# Reshaping an antibody Fv against a LexA repressor DNA-binding domain

A phenylalanine stands out at this site, a large hydrophobic ring on a helix otherwise rich in polar and basic side chains. It belongs to our target, a LexA repressor DNA-binding domain-containing protein from an unclassified Ammoniphilus.

Target sequence, possibly a single domain: MKSLSLSKGEIKRQKILGAVVSFVQTNEGSPTVQNIMEITGIRSFNTVSRHLKTLQQEGFLEWEPGANGRITVLDNIQ

Starting Fv: VH: EVQLVESGGGLVQPGGSLRLSCAASGYTIYDLENHWVRQAPGKGLEWVARVSPKFGDTSYNQKFKGRFTLSVDNSKNTAYLQMNSLRAEDTAVYYCARIPFDWWGQGTLVTVSS VL: DIQMTQSPSSLSASVGDRVTITCRSSQSIDDDDNPPHPHWYQQKPGKAPKLLIYTTDLLQSGVPSRFSGSGSGTDFTLTISSLQPEDFATYFCSQEYDGVTTFGQGTKVEIK

Structure prediction before any mutation:
């Protein structure tokens, strides 16, 4: 972390990544966007999707876009 | 394998009511937002409403001033758009779609005319 | 309420042409939670719209790679790199803000 004051988007991305990691540790398969919404309390499908795109760009996961797109957690190289 | 099928369109007089249905198959309608979008003949797309059944959230285009109500019957895997106090300007093809609009029905025509 | 303004409203083009359609959001949203991330759709006469581009630049599965999206802030672009006969259609953008979805007015792409 570069700062004690995380942006709203950074906070949401930490919640989303945590939900994905926890889900894959306790379940077979990857979470859907809807699963992430339920776990995180984020009520916008488009907001979760936008942050998944950013997490992919940052190297934390791969995501096939869409309601049922597969999410693969990558080794946390970054 | 995912399908959305609209029904319930038809000819209705001004001031009348119709209930449109959107039957889903290939997924559970309760799991994803259901949306309605309409298109007047020769015109563009106009968003009507959405419902998120799991969160109990609804949003409506304010243009319709409470004349339309969107609901979901989970036991029938079907969404309903109740349209009241219909006007000639409501004449359109009505589509249902799921978030993120990767699947749409083929639409049902509503004609409001005397 | 957000307005989405497309330009041009229509265009004529030949097979093989590069086509660019723009979409402008009436609202600039600078906070991390809610920047514009429009979607793009293709619609042929008598058919439902088909999703092409999700979240500015993500290509929907099964959509040819000649379609691409770009943009930021309030200005967004759909590009068809080499127009094919099946691409003559009307194109729409959309955006969601605060639970409300708004479509652009559409751009009709016609054969020249």
């Amino acid at each position: 972390m570069k700062s004690l004051s995380l942006s709203k988007g950074e906070i949401k991305r930490q919640k989303i990544l945590g939900a994905v990691v926890s889900f894959v540790q306790t379940n077979e398969g990857s979470p859907t966007v809807q699963n992430i919404m339920e776990i995180t309390g984020i009520r916008s499908f488009n907001t979760v999707s936008r942050h998944l795109k950013t997490l992919q760009q940052e190297g934390f996961l791969e995501w096939e876009p869409g309601a049922n797109g597969r999410i693969t957690v990558l080794d946390n190289i970054q | 394998e995912v399908q959305l099928v609209e029904s319930g369109g038809g000819l209705v007089q001004p001031g009348g009511s119709l209930r449109l249905s959107c039957a889903a198959s290939g997924y559970t309608i309760y799991d994803l937002e259901n949306h309605w979008v309409r298109q007047a003949p020769g015109k563009g797309l106009e968003w009507v409403a959405r419902v998120s059944p799991k969160f109990g959230d609804t949003s409506y285009n304010q243009k319709f001033k409470g004349r339309f109500t969107l609901s979901v019957d989970n036991s029938k895997n079907t969404a309903y758009l109740q349209m009241n106090s219909l006007r000639a300007e409501d004449t359109a093809v009505y589509y249902c779609a799921r978030i993120p609009f990767d699947w749409w029905g083929q639409g049902t025509l509503v004609t409001v005319s005397s | 309420d957000i307005q989405m303004t497309q330009s041009p409203s229509s265009l004529s083009a030949s097979v093989g042409d590069r086509v660019t359609i723009t979409c402008r959001s009436s609202q600039s949203i600078d906070d991390d939670d809610n920047p514009p991330h429009p979607h793009w759709y293709q619609q042929k006469p008598g058919k439902a719209p088909k999703l092409l581009i999700y979240t500015t630049d993500l290509l929907q599965s099964g959509v040819p790679s000649r379609f691409s999206g770009s943009g930021s802030g309030t200005d967004f672009t759909l590009t068809i790199s080499s127009l094919q006969p099946e691409d003559f259609a009307t194109y729409f953008c959309s955006q969601e803000y605060d639970g409300v979805t708004t479509f652009g007015q559409g751009t009709k792409v016609e054969i020249k």

The structures and binding outcomes here are all computer predictions, not measurements. Binder residues are marked HC (heavy chain) or LC (light chain) and numbered sequentially along each chain; unmarked residues are the target's. Each mutant is built on the baseline, the best design up to that point, and compared with it.

## HC p.Ser52Asn

HC Ser52, in CDR-H2, has no consistent partner on the target. The predicted call for asparagine here is enhanced binding, and the mutant becomes the baseline.

The new amide hydrogen-bonds to Gln34, while HC Lys54 stops resting against Glu38. Asparagine probably spans a gap that serine is too short to cross.

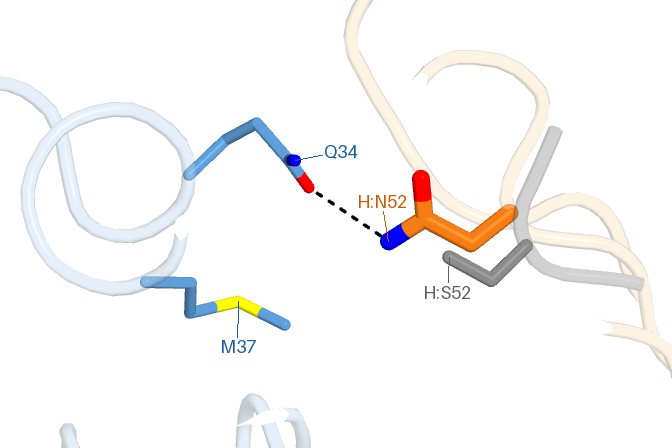
HC p.Ser52Asn beside Gln34 and Met37, with the old side chain gray, the new one orange and target residues blue. Dashes in these pictures mark polar contacts in a single prediction; the text goes by what most predictions agree on, which may be fewer bonds.

## LC p.Pro35Ile and p.Leu58Ile

LC Pro35, in CDR-L1, lies against Arg50, and LC Leu58, in CDR-L2, against Lys53 and Pro65. Modeling suggests that the binder gains affinity with these swaps, so both carry forward.

LC Ile35 stays on Arg50, while LC Ile58 adds Ser49, Arg50 and Trp63 to the leucine's partners. LC Asp57 loses its salt bridge to Lys53. The branched isoleucine may fit this patch of rings and aliphatic stems more closely, though neither swap is tested alone.

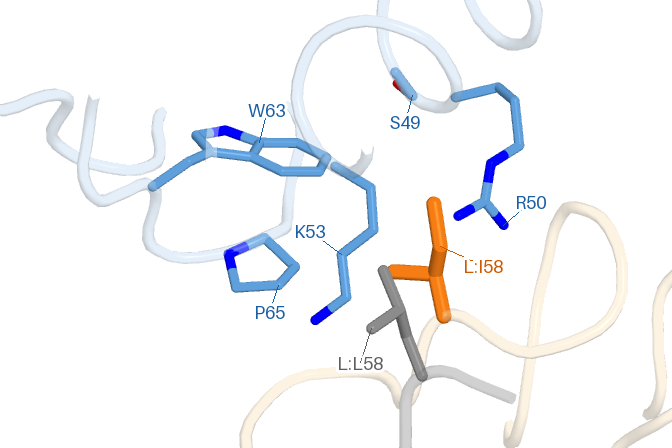
LC p.Leu58Ile among Ser49, Arg50, Lys53, Trp63 and Pro65.

## LC p.Thr56Ile and p.Gly99Tyr

Neither LC Thr56 in CDR-L2 nor LC Gly99 in CDR-L3 holds a contact with the target. This mutant is predicted to roughly preserve affinity, and the baseline stays.

LC Ile56 grazes Arg50, and LC Tyr99 lies against Arg43 and Ser44. Evidently, touching more of the target need not bring a predicted gain.

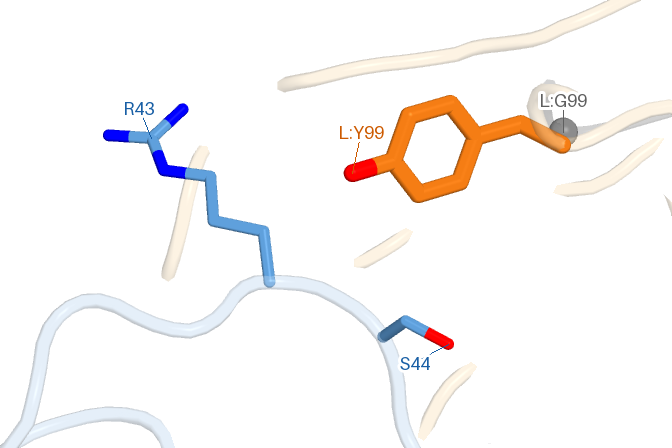
LC p.Gly99Tyr next to Arg43 and Ser44.

## HC p.Leu32Gly with LC p.Asp33Asn, p.Ile35Glu and p.Tyr54Ser

HC Leu32 touches Ala67. LC Asp33 forms a salt bridge with Lys12 and hydrogen bonds with His51 and the Gly9 backbone. LC Ile35 meets Arg50, and the framework residue LC Tyr54 hydrogen-bonds to the Gly66 backbone. The prediction is much weaker binding, and the swaps are dropped.

LC Glu35 gains a salt bridge to Arg50, but LC Asn33 keeps only the His51 bond, LC Ser54 loses contact, and HC Gly32 merely brushes Gln34. The new ion pair apparently cannot cover the combined losses.

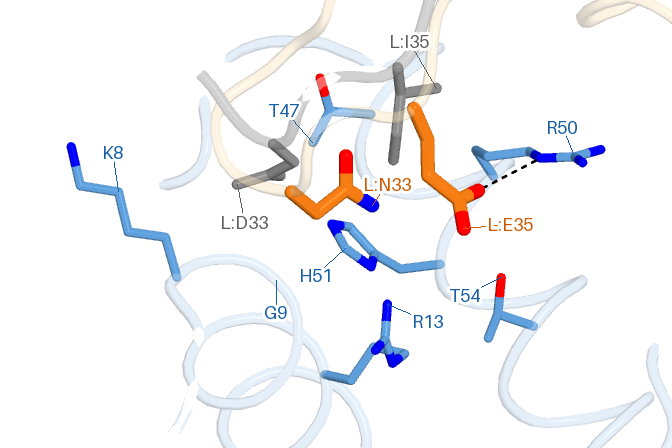
LC p.Asp33Asn and p.Ile35Glu with Lys8, Gly9, Arg13, Thr47, Arg50, His51 and Thr54.

## LC p.Asp31Met and p.Leu59Val

LC Asp31 hydrogen-bonds to Thr47, and LC Leu59 just reaches Pro65. With these swaps the modeled binder loses affinity, so neither is kept.

Both new side chains lack a steady partner, and other CDR-L1 contacts with Gly9, Asn46 and Arg50 fall away. Removing a carboxylate near this basic surface is a plausible cause, although the valine may contribute.

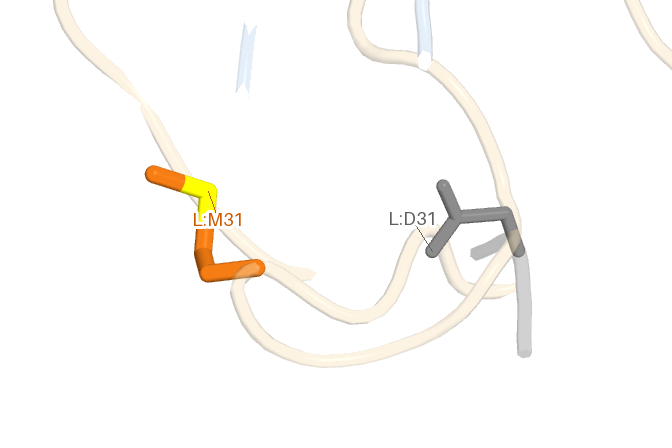
LC p.Asp31Met, with the old binder laid onto the new pose and no target residue close enough to draw.

## HC p.Phe55Gln, p.Asp57Gln, p.Ile99Phe and p.Pro100Lys

HC Phe55 covers Met37, Glu38 and Arg43, and HC Asp57 pairs with Arg43. In CDR-H3, HC Ile99 and HC Pro100 sit against Phe45, the site's prominent ring. Compared with the baseline, this mutant is predicted to lose a great deal of affinity and is discarded.

The model cannot place the binder reliably, so there are no new contacts to read. Changing the hydrophobic packing and the salt bridge together probably undermines the heavy chain's hold.

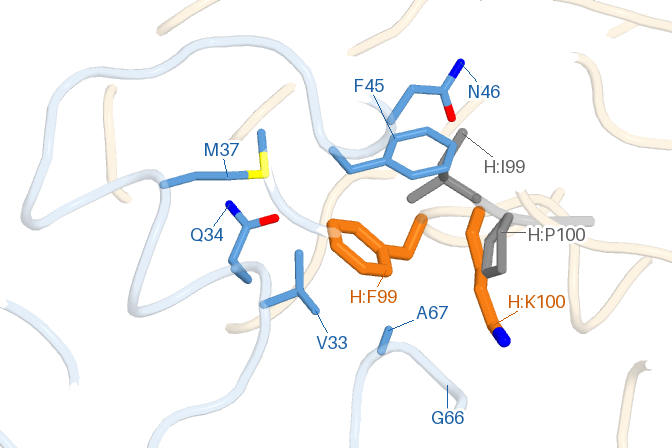
HC p.Ile99Phe and p.Pro100Lys with Val33, Gln34, Met37, Phe45, Asn46, Gly66 and Ala67.

## LC p.Asp33Gly

This swap removes the side chain that engages Gly9, Lys12 and His51. The predicted call is reduced binding, and the aspartate stays.

Glycine holds none of those partners. Nearby contacts shuffle too, with LC Ile35 leaving Arg50 and LC His37 moving onto it. As a lone swap, this is good evidence for the aspartate, which likely anchors the loop through both charge and hydrogen bonding.

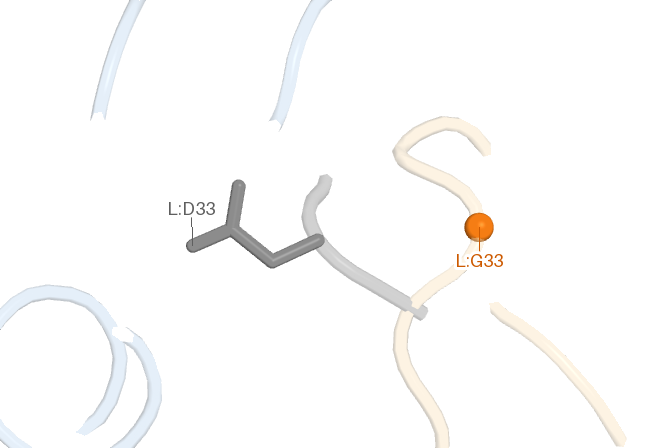
LC p.Asp33Gly, with the old binder laid onto the new pose and no target residue near enough to show.

## HC p.Asn52Gln with LC p.Ile35Leu, p.His39Thr and p.Asp57Glu

In the current baseline, HC Asn52 lightly touches Gln34 and Met37, LC Ile35 rests on Arg50, LC His39 hydrogen-bonds to Asn46, and LC Asp57 pairs with Arg50. Modeling suggests a large loss of affinity, and the baseline is unchanged.

HC Gln52 and LC Leu35 only skim Gln34 and Arg50, respectively. LC Thr39 loses the Asn46 bond, LC Glu57 switches to Lys53, and HC Phe55 leaves Arg43. These mostly conservative swaps may add up to a poor fit, but none can be singled out.

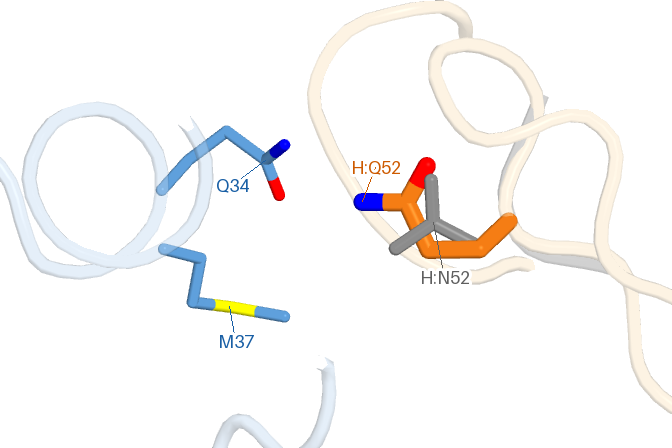
HC p.Asn52Gln near Gln34 and Met37.

## LC p.Asp32Trp and p.Ser61Thr

LC Asp32 makes glancing contact with Lys8 and Lys12, as LC Ser61 does with Pro65. The mutant is predicted to bind more weakly than the baseline and is set aside.

LC Trp32 settles against Gly9, Arg50 and His51 and makes a backbone hydrogen bond with Arg50, while LC Thr61 touches nothing consistently. LC Asp33 loses its packing against Gly9. The indole may disturb its neighbors, and it also costs the loop a negative charge.

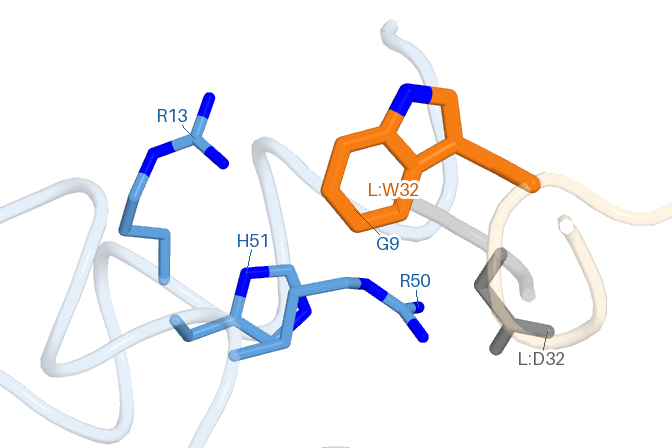
LC p.Asp32Trp with Gly9, Arg13, Arg50 and His51, the old binder laid onto the new pose.

## HC p.Asp31Asn and p.Ile99Met

HC Asp31, in CDR-H1, brushes Gln34, and HC Ile99 leans on Phe45. The prediction for this pair is reduced binding, so we keep neither.

Both replacements retain the same partners, so the contacts do not explain the drop. Methionine's flexibility or the lost charge could be responsible.

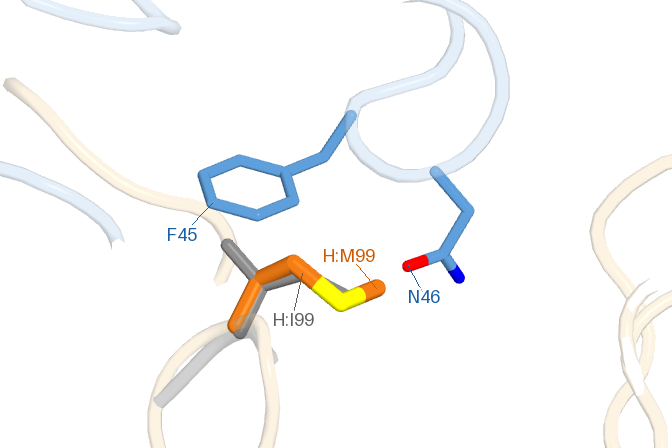
HC p.Ile99Met beside Phe45 and Asn46.

## LC p.Asn34Ser, p.His37Asp, p.Thr55Ile and p.Gly99Tyr

LC Asn34 and LC Gly99 have no regular partners. LC His37 touches Asn46, and LC Thr55 meets Arg50 through packing and a backbone hydrogen bond. With these swaps the modeled binder gains affinity, and all four enter the baseline.

LC Ile55 nestles against Ser49, Lys53 and Trp63, making a backbone hydrogen bond with Lys53. LC Asp37 lies against Arg50, LC Ser34 grazes it, and LC Tyr99 again meets Arg43 and Ser44. LC Asp31 gains a salt bridge to Lys8, while LC Asp57 loses its bridge to Arg50. Fuller hydrophobic packing and a more acidic CDR-L1 are both plausible contributors.

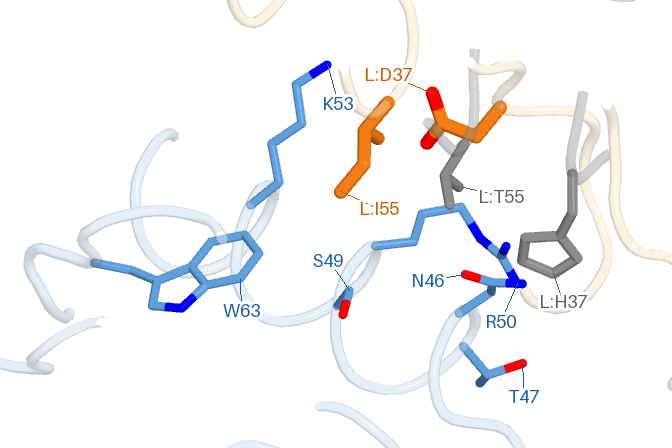
LC p.Thr55Ile and p.His37Asp with Asn46, Thr47, Ser49, Arg50, Lys53 and Trp63.

## LC p.Tyr54Ala

LC Tyr54 now hydrogen-bonds to Ser49 and lies across Trp63, Pro65 and Gly66. Cutting it back to alanine is predicted to leave affinity about the same, and the baseline keeps its tyrosine.

Alanine makes no lasting contact, so the ring seems to contribute less than its footprint suggests. Perhaps LC Ile55 and LC Ile58 hold this patch well enough without it.

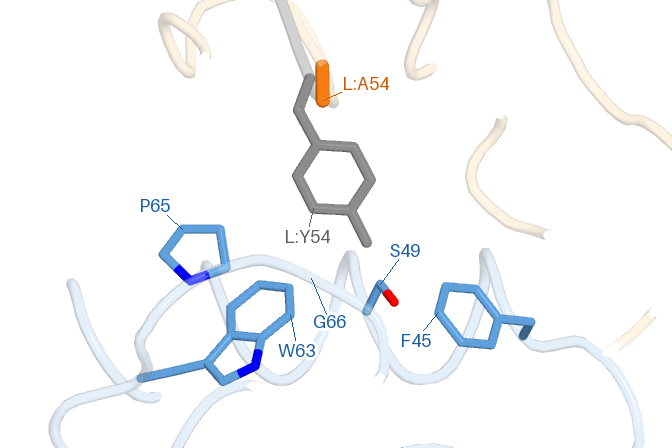
LC p.Tyr54Ala with Phe45, Ser49, Trp63, Pro65 and Gly66.

## HC p.Lys54Glu with LC p.Asp31Gln, p.Asp33Asn and p.Tyr54Glu

HC Lys54, LC Asp31 and LC Asp33 form salt bridges with Glu38, Lys8 and Lys12, respectively, and LC Tyr54 occupies the Trp63 patch. The predicted call is sharply reduced binding, and nothing carries forward.

The binder adopts a different pose, without those salt bridges. LC Glu54 pairs with Arg50 and Lys53, LC Asn33 drifts along Lys12, Lys15 and the stretch from Thr40 to Ile42, and HC Glu54 and LC Gln31 find no partner. Every swap changes a charge, so the original electrostatic match is probably spoiled.

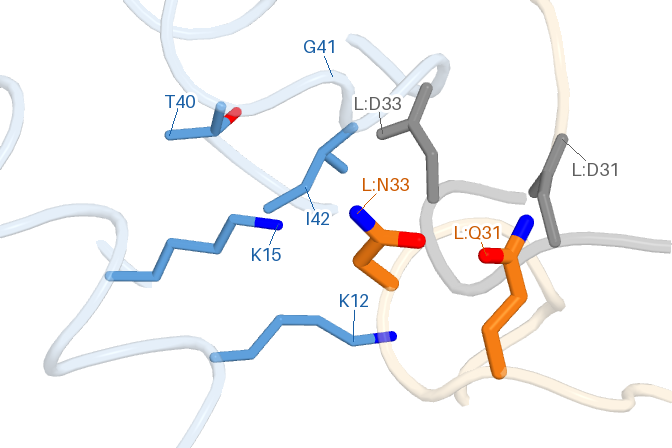
LC p.Asp33Asn and p.Asp31Gln with Lys12, Lys15, Thr40, Gly41 and Ile42, the old binder laid onto the new pose.

## LC p.Tyr54Glu

Here glutamate alone replaces the tyrosine that contacts Ser49, Trp63, Pro65 and Gly66. Modeling suggests that the binder loses much of its affinity, and the swap is rejected.

The pose changes again, with LC Glu54 bridging to Arg50 and Lys53. Since alanine is tolerated, the missing ring is unlikely to be the cause. More likely, a carboxylate suits the largely nonpolar patch poorly and pulls the binder toward the basic residues. This swap could by itself account for the previous mutant's large predicted loss.

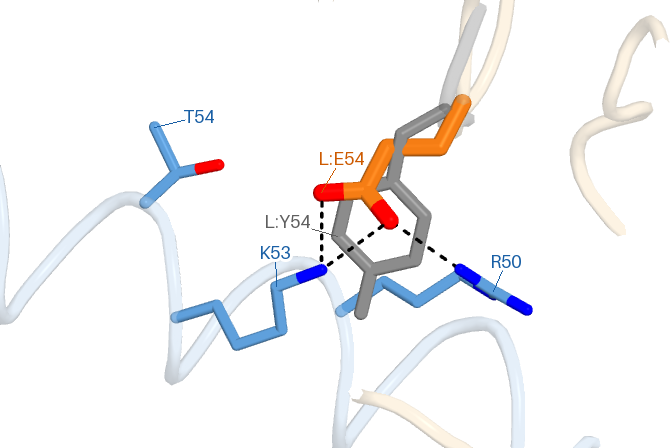
LC p.Tyr54Glu with Arg50, Lys53 and Thr54, the old binder laid onto the new pose.

## LC p.Tyr99Gly

This reversion removes the ring resting on Arg43 and Ser44. It is predicted to roughly preserve affinity, and the baseline stands.

Glycine gives up both contacts at little apparent cost. The gain predicted when this tyrosine entered the baseline therefore probably comes from the swaps that accompanied it.

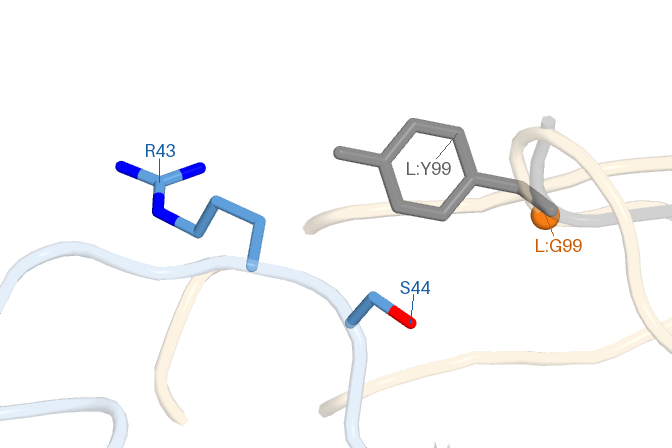
LC p.Tyr99Gly beside Arg43 and Ser44.

## HC p.Asp57Gln with LC p.Asp31Ala

HC Asp57 forms a salt bridge with Arg43, and LC Asp31 does the same with Lys8. The prediction is far weaker binding, so both aspartates remain.

HC Gln57 loses contact and LC Ala31 scarcely reaches Lys8. Neighboring LC Asp32 also lets go of Ser7, Gly9 and Arg13. Neutralizing an acid on each chain likely loosens separate anchors, though their shares cannot be separated.

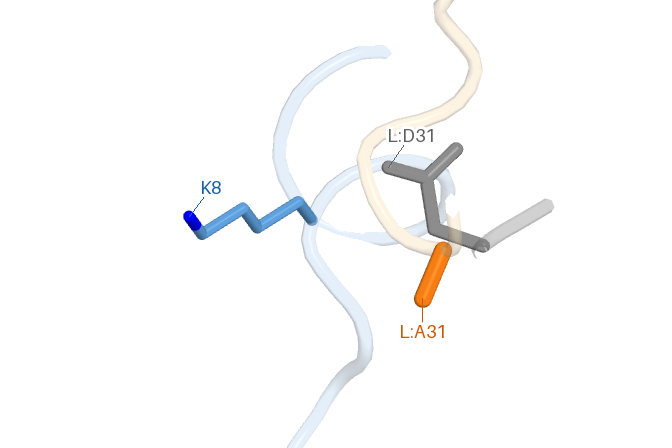
LC p.Asp31Ala near Lys8.

## HC p.Asp57Glu with LC p.Ser34Asn

HC Asp57 pairs with Arg43, while LC Ser34 sits at the edge of Arg50. The modeled binder retains about the same affinity with these swaps, leaving the baseline in place.

HC Glu57 keeps the salt bridge and also lies against Arg43, and LC Asn34 still only grazes Arg50. At HC position 57, charge appears to matter more than exact length.

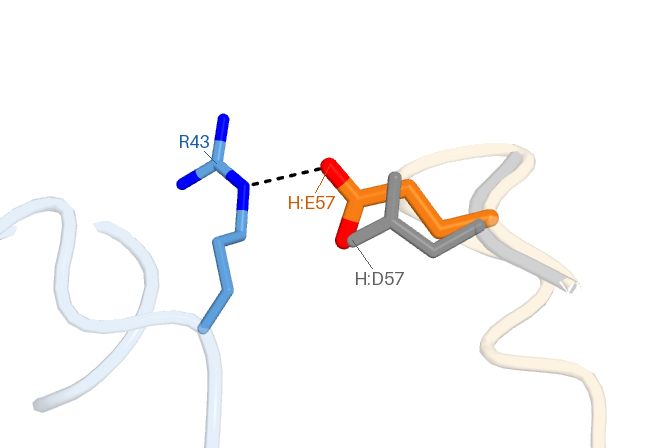
HC p.Asp57Glu beside Arg43.

## What this target wants

The best design carries HC p.Ser52Asn with LC p.Asn34Ser, p.Pro35Ile, p.His37Asp, p.Thr55Ile, p.Leu58Ile and p.Gly99Tyr. Its interface is confidently modeled, and its predicted binding is far better than that of the starting Fv.

Final sequence: VH: EVQLVESGGGLVQPGGSLRLSCAASGYTIYDLENHWVRQAPGKGLEWVARVNPKFGDTSYNQKFKGRFTLSVDNSKNTAYLQMNSLRAEDTAVYYCARIPFDWWGQGTLVTVSS VL: DIQMTQSPSSLSASVGDRVTITCRSSQSIDDDDSIPDPHWYQQKPGKAPKLLIYITDILQSGVPSRFSGSGSGTDFTLTISSLQPEDFATYFCSQEYDYVTTFGQGTKVEIK

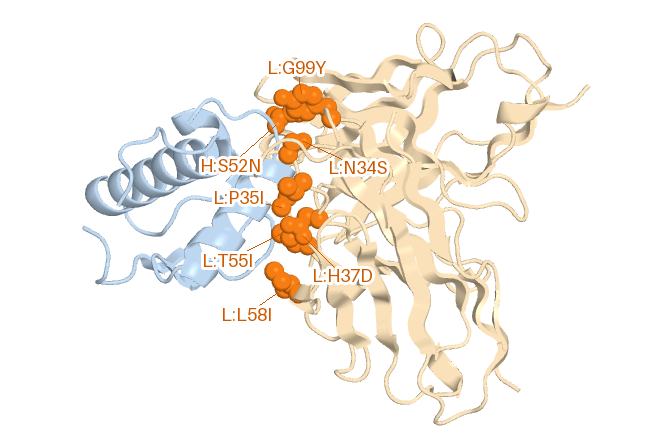
The final complex, with the target pale blue, the binder pale orange and side chains that differ from the start as orange spheres.

The predictions favor an acidic CDR-L1, with aspartates at LC 31, 32 and 33 facing Lys8, Arg13 and Lys12. The evidence is most direct for LC Asp33. Arg50 is met by LC Ile35 and LC Asp37, and the patch around Lys53, Trp63 and Pro65 appears to suit branched hydrophobic residues at LC 55 and 58, although these all come from combined swaps.

On the heavy chain, the predictions favor asparagine at HC 52 for Gln34 and either acid at HC 57 for Arg43. They also support keeping HC Phe55 against Met37, and HC Ile99 and HC Pro100 against Phe45, though none of these is tested alone.

The tyrosines at LC 54 and 99 each look dispensable. The changes to avoid are stripping acids from CDR-L1, remodeling the heavy chain's contacts wholesale, and putting glutamate at LC 54. Even on this basic target, a new salt bridge can come with weaker predicted binding if the binder shifts its pose to make it.